How can a small helical protein grip a surface made largely of strands and loops? This site on a nuclear transport factor 2 family protein from Pseudomonadota mixes exposed backbone, charged groups and nonpolar patches, and a binder must repay the cost of stripping water from whatever it covers.

Target sequence: MDKDSIRKLEDQRYAAMCAGDAQTLDKLLADTLVYTHSYGGADSKANYLDGIRAKKWQYRKIERPKENIQVHGDCAVVTGQVRIELLSDGKPKTLNSAYTNVWIKGPKGWQMVAWQSTPLPA

The starting binder, 63 residues long: SPNETPDQRNKRLAKQAKKRYDKQIKKLEKELKRLQKAGEKEAAAATAAEVNMLKQMKAQVIP

Predicted complex (target, then binder):
Amino acid sequence: MDKDSIRKLEDQRYAAMCAGDAQTLDKLLADTLVYTHSYGGADSKANYLDGIRAKKWQYRKIERPKENIQVHGDCAVVTGQVRIELLSDGKPKTLNSAYTNVWIKGPKGWQMVAWQSTPLPA
Amino acid sequence: SPNETPDQRNKRLAKQAKKRYDKQIKKLEKELKRLQKAGEKEAAAATAAEVNMLKQMKAQVIP
């Protein structure tokens, strides 16, 4: 039901990241988004999408060894672990992170309002 | 600086994060050397593993 909907939206978000598809990300991300990277730097939705369009981050592969979805009315909390292979300003990097993100169901459907991650050892 | 763009702020924060990891790594590498000299094999192995863990976390910092 809503849990399956959030899983599908997460699949779409990660696929859009790997495709550099800012147009799909624009639909999935709330205008109030706070995207906090594992080093503590935060981006607004506009800044995050600018980074995607500029190929500041070129995501190659995203694995989700752990993913748990809790739906509480019109709020969904996703926790888990991601392994991300990307080019960051052209340099290959691998990220291993524990994360929490939050989706809110609004007039446009479910949108992600927050991302927060913590680095893990490889 | 109060005139930083979001990009400049995030680059500064990334640099600060790397510096914090470097400070922690240096401290543990000194302790590792001491433990190795003292023949403390189990403690040295644990400390070396912590150094490696911090190096892996530092390597993930992206600007």
């Amino acid at each position: 039901m809503d849990k399956d909907s959030i899983r599908k939206l997460e699949d779409q978000r990660y696929a859009a990241m790997c495709a550099g598809d800012a147009q799909t990300l624009d639909k999935l991300l709330a205008d109030t988004l706070v995207y906090t990277h594992s080093y503590g730097g935060a981006d607004s939705k506009a800044n995050y999408l600018d980074g995607i369009r500029a190929k500041k981050w070129q995501y190659r592969k995203i694995e989700r060894p752990k993913e748990n979805i809790q739906v509480h009315g019109d709020c969904a909390v996703v926790t888990g672990q991601v392994r991300i292979e990307l080019l960051s300003d052209g340099k290959p990097k691998t990220l291993n992170s524990a994360y929490t993100n939050v989706w809110i169901k609004g007039p446009k459907g479910w949108q992600m309002v927050a991302w927060q991650s913590t680095p893990l050892p490889a | 600086s109060p005139n930083e763009t979001p990009d400049q702020r995030n680059k500064r924060l990334a640099k600060q994060a790397k510096k914090r990891y470097d400070k922690q790594i240096k401290k543990l590498e000194k302790e590792l050397k001491r433990l190795q000299k003292a023949g403390e094999k189990e403690a040295a192995a644990a400390t070396a593993a912590e150094v490696n863990m911090l190096k892996q976390m530092k390597a993930q910092v992206i600007p």

All structures and effects described here come from a computational model and remain unverified by experiment. Each step edits the template, meaning the best design so far, and is compared with it.

## Step 1: positions 21 and 60

With Y to N at position 21 and Q to K at position 60, is the complex more or less stable?

Prediction: Much less stable. In the template, binder Y21 grazes target P119, while binder Q60 rests against target L95 and hydrogen-bonds to the backbone of target N96 and L120. Lysine cannot mimic that amide, but the variant has no reliable placement and neither edit can be singled out. Both are dropped.

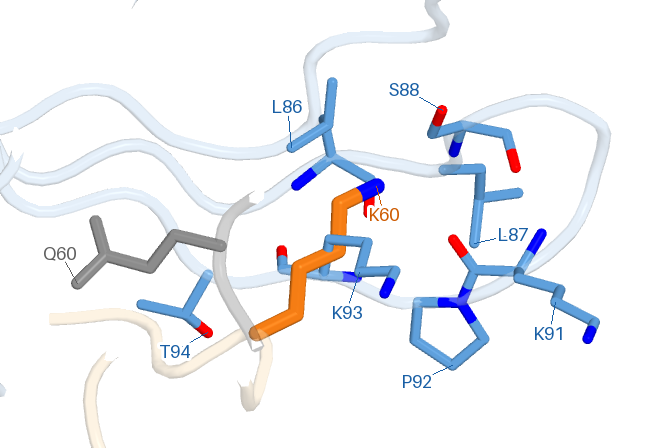
Q to K at position 60, overlaid on the template's pose near target L86, S88 and K93, with the old side chain gray, the new one orange and target residues blue. Each close-up shows one of several predicted models, with close polar atoms joined by dashes; the discussion ignores those that don't recur across predictions.

## Step 2: positions 6 and 59

Are P to E at position 6 and A to D at position 59 worth keeping?

Prediction: Yes, binding improves. Like the proline, binder E6 lies against target N47, but it adds hydrogen bonds to the side chain and backbone of target S44, despite the like charge of target D43 nearby. Binder D59 replaces a backbone hydrogen bond to target K93 with a salt bridge, and binder D7 gains a hydrogen bond to target N47. Either edit could be responsible, and both enter the template.

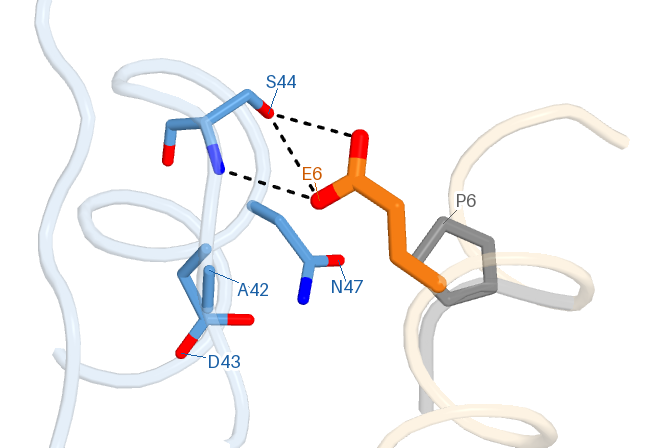
P to E at position 6, beside target D43, S44 and N47.

## Step 3: position 14

Does A to F at position 14 strengthen binding?

Prediction: No, binding weakens. Both side chains touch target Y39 from the binder's first helix. Some contacts appear elsewhere, but binder D7 loses its salt bridge to target K56, suggesting that the bulky ring shifts the helix. Alanine stays.

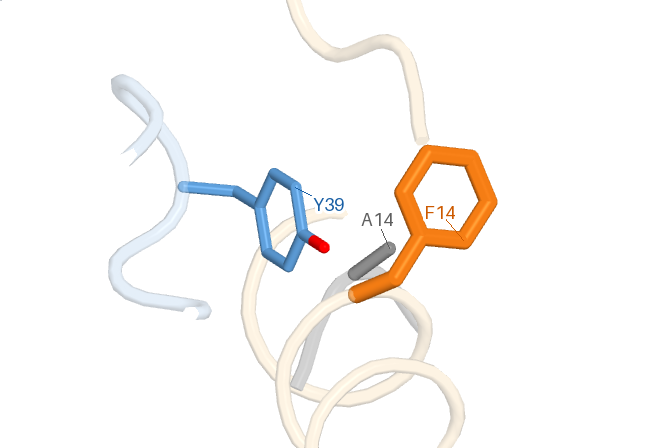
A to F at position 14, beside target Y39.

## Step 4: position 9

Would R to F at position 9 make the complex more or less stable?

Prediction: Much less stable. Binder R9 only brushes target A42 here, though it hydrogen-bonds to that residue's backbone in the starting design. Phenylalanine cannot offer such a bond and finds no lasting partner, while binder Q56 stops packing against target A122. Arginine stays.

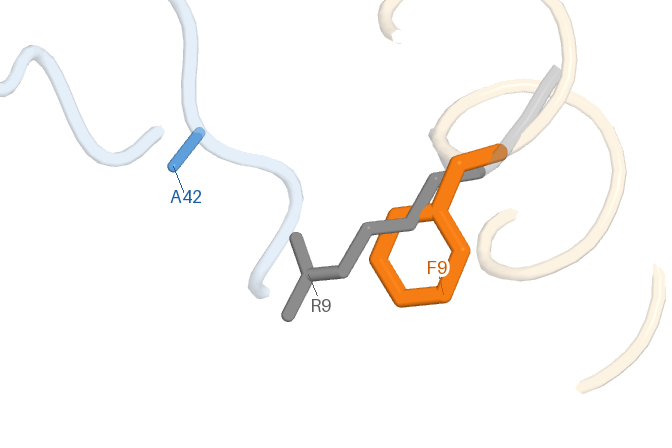
R to F at position 9, near target A42.

## Step 5: position 56

Is Q to E at position 56 worth adopting?

Prediction: Not especially; binding barely changes. Either residue, on the binder's second helix, hydrogen-bonds to the backbone of target A122. Glutamate gives up the packing there, apparently at little cost. The template keeps glutamine.

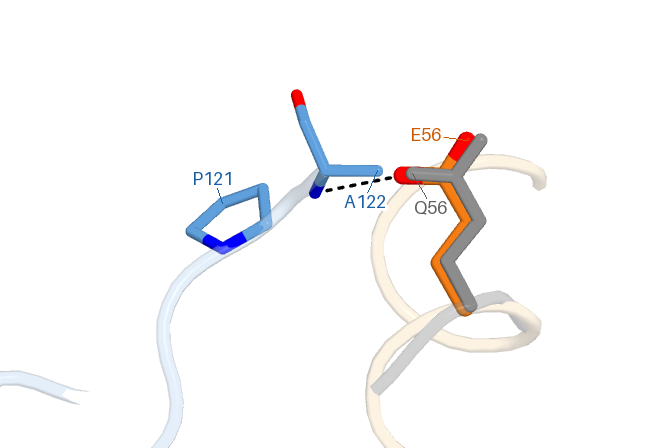
Q to E at position 56, beside target P121 and A122.

## Step 6: position 13

Does L to I at position 13 tighten the binder's hold?

Prediction: Yes, it strengthens binding. Leucine only skims target Y39, G40 and G41, whereas isoleucine settles against them, and binder P63 now meets target Y39. Branching closer to the backbone probably suits the flat surface that glycines leave. The edit joins the template.

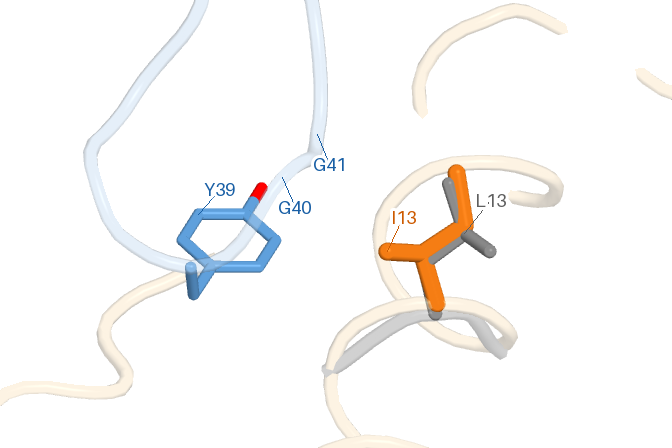
L to I at position 13, beside target Y39, G40 and G41.

## Step 7: position 9

With R to M at position 9, is the complex more or less stable?

Prediction: Much less stable. Methionine does not retain arginine's light touch on target A42, and binder M57 and P63 lose contact with target L120 and Y39, respectively. Both nonpolar replacements fare badly, hinting that arginine's charge or hydrogen bonding matters, though its sparse contacts hardly explain so large a loss. Arginine stays.

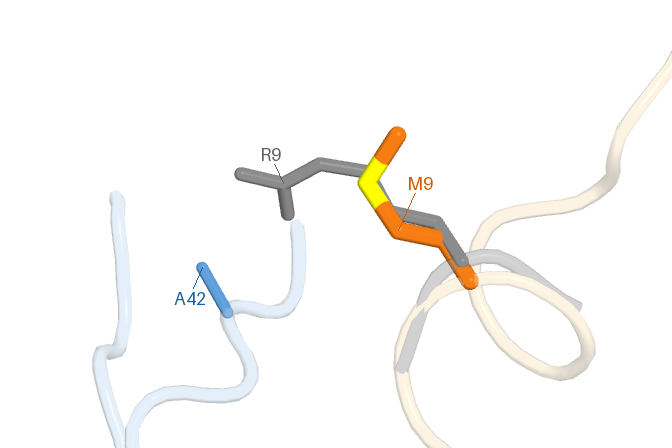
R to M at position 9, near target A42.

## Step 8: position 60

Would Q to H at position 60 be worth keeping?

Prediction: No, binding declines. Histidine keeps the contacts with target L95 and N96 and reaches target S38 and P119, but loses the backbone hydrogen bond to target L120. Binder I62 gains partners, yet binder M57 leaves target L120 and P121, and the salt bridge from binder D59 breaks. Glutamine's flexible amide seems to fit better, and it stays.

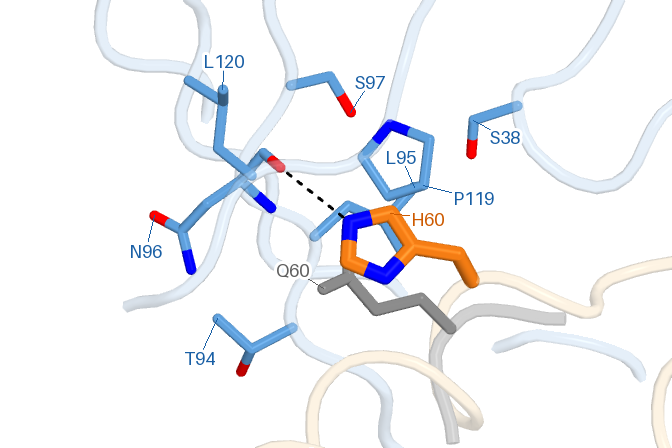
H in place of Q at position 60, among target S38, L95, N96, P119 and L120.

## Step 9: position 62

Does I to W at position 62 strengthen binding?

Prediction: No, binding gets far weaker. Isoleucine, in the binder's tail, nestles against target K93 and L95. With tryptophan the model finds no dependable arrangement, perhaps because the ring is too large. The edit is dropped.

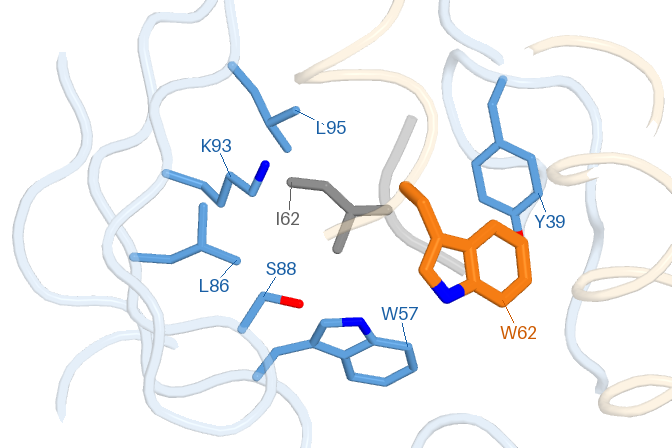
I to W at position 62, overlaid on the template's pose near target Y39, W57, K93 and L95.

## Step 10: position 43

Would A to E at binder position 43 make the complex more or less stable?

Prediction: About equally stable. Neither residue makes lasting contact with the target from this part of the second helix, so the new charge probably has little to act on. Alanine remains.

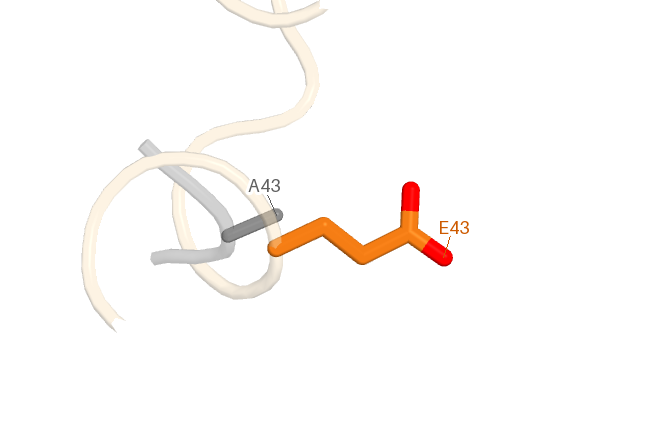
A to E at position 43, with no target residue close enough to draw.

## Step 11: positions 17 and 21

Are A to L at position 17 and Y to I at position 21 worth adopting?

Prediction: No, binding declines sharply. Binder A17 and Y21 only graze target Y39 and P119, respectively, and the variant cannot be placed with confidence. Y21 is also replaced in step 1, so it may matter, but it is never edited alone. Both edits are dropped.

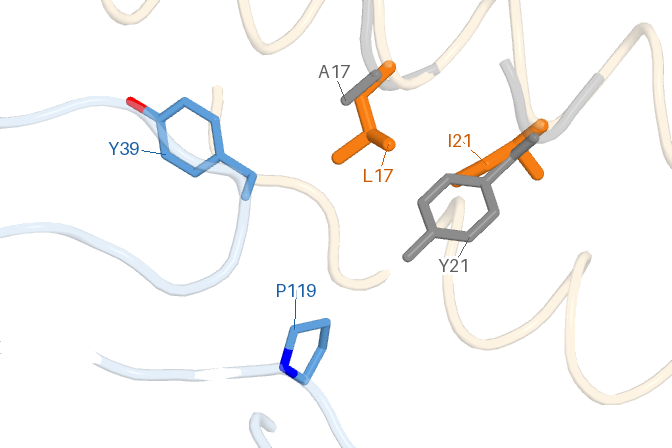
A to L at position 17 and Y to I at position 21, overlaid on the template's pose near target Y39 and P119.

## Step 12: positions 7 and 63

Do D to R at position 7 and P to Q at position 63 strengthen binding?

Prediction: No, binding weakens. Binder R7 keeps the hydrogen bond to target N47 and removes a like-charge pairing with target D43, but forfeits the salt bridge to target K56. Binder Q63 touches target Y39 as proline does. The charge reversal is a plausible but unisolated cause, and neither edit is kept.

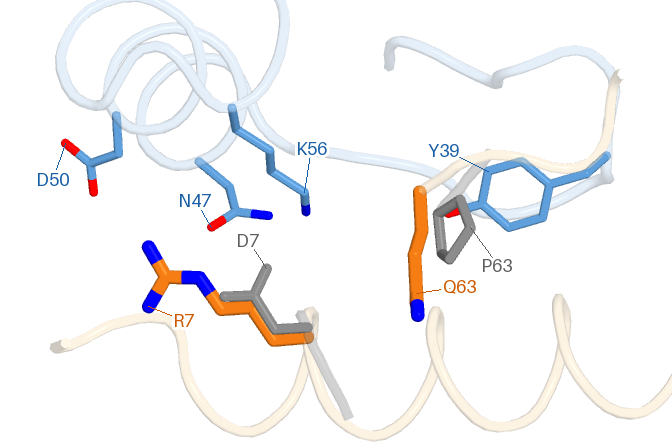
D to R at position 7 and P to Q at position 63, with target Y39, N47, D50 and K56.

## Step 13: position 59

With D to E at position 59, is the complex more or less stable?

Prediction: About equally stable. The longer acid trades the salt bridge to target K93 for a faint contact, and binder M57 slips off target L120. That bridge therefore seems to contribute little. Aspartate remains.

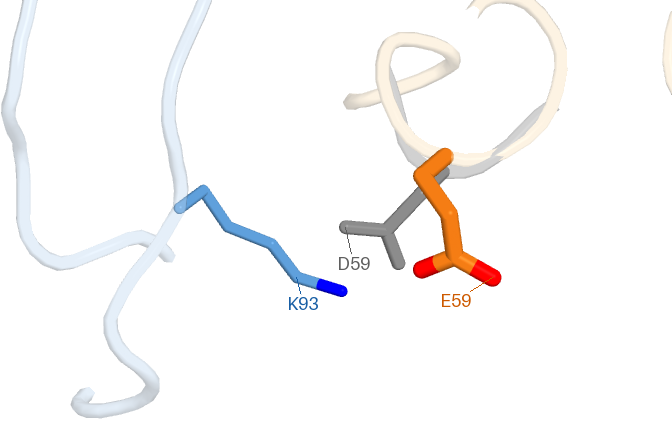
D to E at position 59, near target K93.

## Step 14: positions 6 and 63

Would E to T at position 6 and P to V at position 63 be worth keeping?

Prediction: No, binding declines. Binder T6 hydrogen-bonds to target N47, which binder D7 stops doing, but the shorter side chain loses the bonds to target S44. Binder V63 only brushes target Y39 and its surroundings, where proline sits snugly. Either loss could matter, and both edits are dropped.

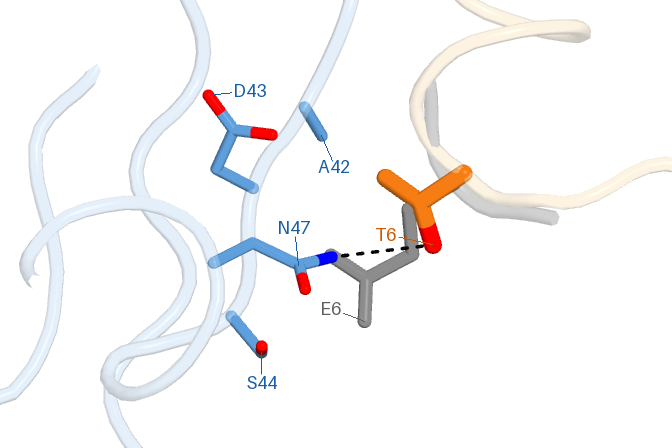
E to T at position 6, beside target D43, S44 and N47.

## Step 15: positions 10 and 63

Do N to M at position 10 and P to L at position 63 strengthen binding?

Prediction: No, binding gets far weaker, and no reliable complex emerges. Binder N10 lies on target G41 and hydrogen-bonds to target D43 and the backbone of target A42, bonds that methionine cannot reproduce. Replacing binder P63, which touches target Y39, may also contribute. Neither edit is kept.

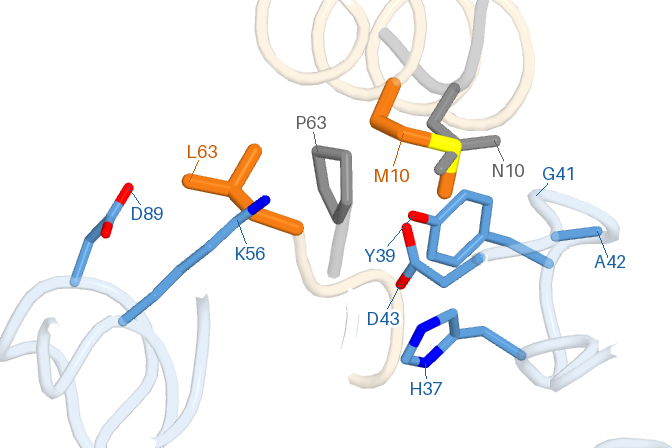
N to M at position 10 and P to L at position 63, with target Y39, G41, A42 and D43.

## Step 16: position 57

Would M to F at position 57 make the complex more or less stable?

Prediction: More stable. Both side chains lie against target P119, L120 and P121, and binder Q56 now also meets target P121. A flat, rigid aromatic ring probably suits the proline rings better than a flexible chain does. The edit joins the template.

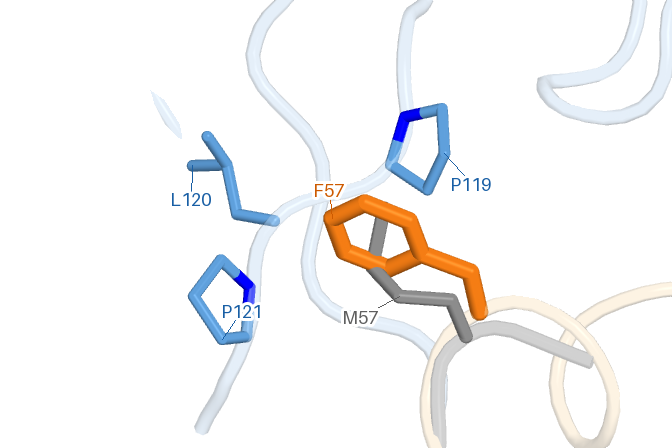
M to F at position 57, beside target P119, L120 and P121.

## What does this target want from a binder?

The best design carries E6, I13, F57 and D59, and is predicted to bind far better than the starting one.

Final sequence: SPNETEDQRNKRIAKQAKKRYDKQIKKLEKELKRLQKAGEKEAAAATAAEVNMLKQFKDQVIP

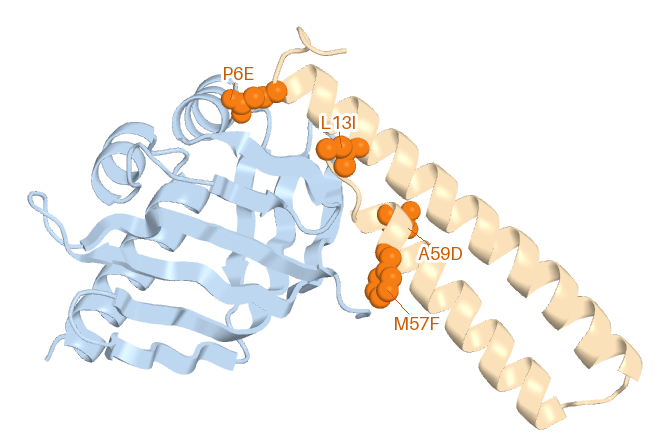
The whole final complex, with the target pale blue, the binder pale orange and the side chains that differ from the start as orange spheres.

Along the first helix, the predictions favor polar partners for target A42 to N47 and K56: acids at binder positions 6 and 7, arginine at 9 and asparagine at 10. The evidence for 6, 7 and 10 comes from paired edits. Against target Y39 to G41, they favor isoleucine at 13 and a small alanine at 14.

In the second helix and tail, they favor phenylalanine at 57 on the target's proline-rich end, glutamine at 60 for backbone hydrogen bonds, and isoleucine at 62 against target K93 and L95. Binder positions 43, 56 and 59 tolerate glutamate without gain.

The predictions argue against large rings at 14 and 62, nonpolar replacements at 9, and histidine at 60. More tentatively, they discourage reversing the charge at 7 or replacing binder N10, Y21 or P63.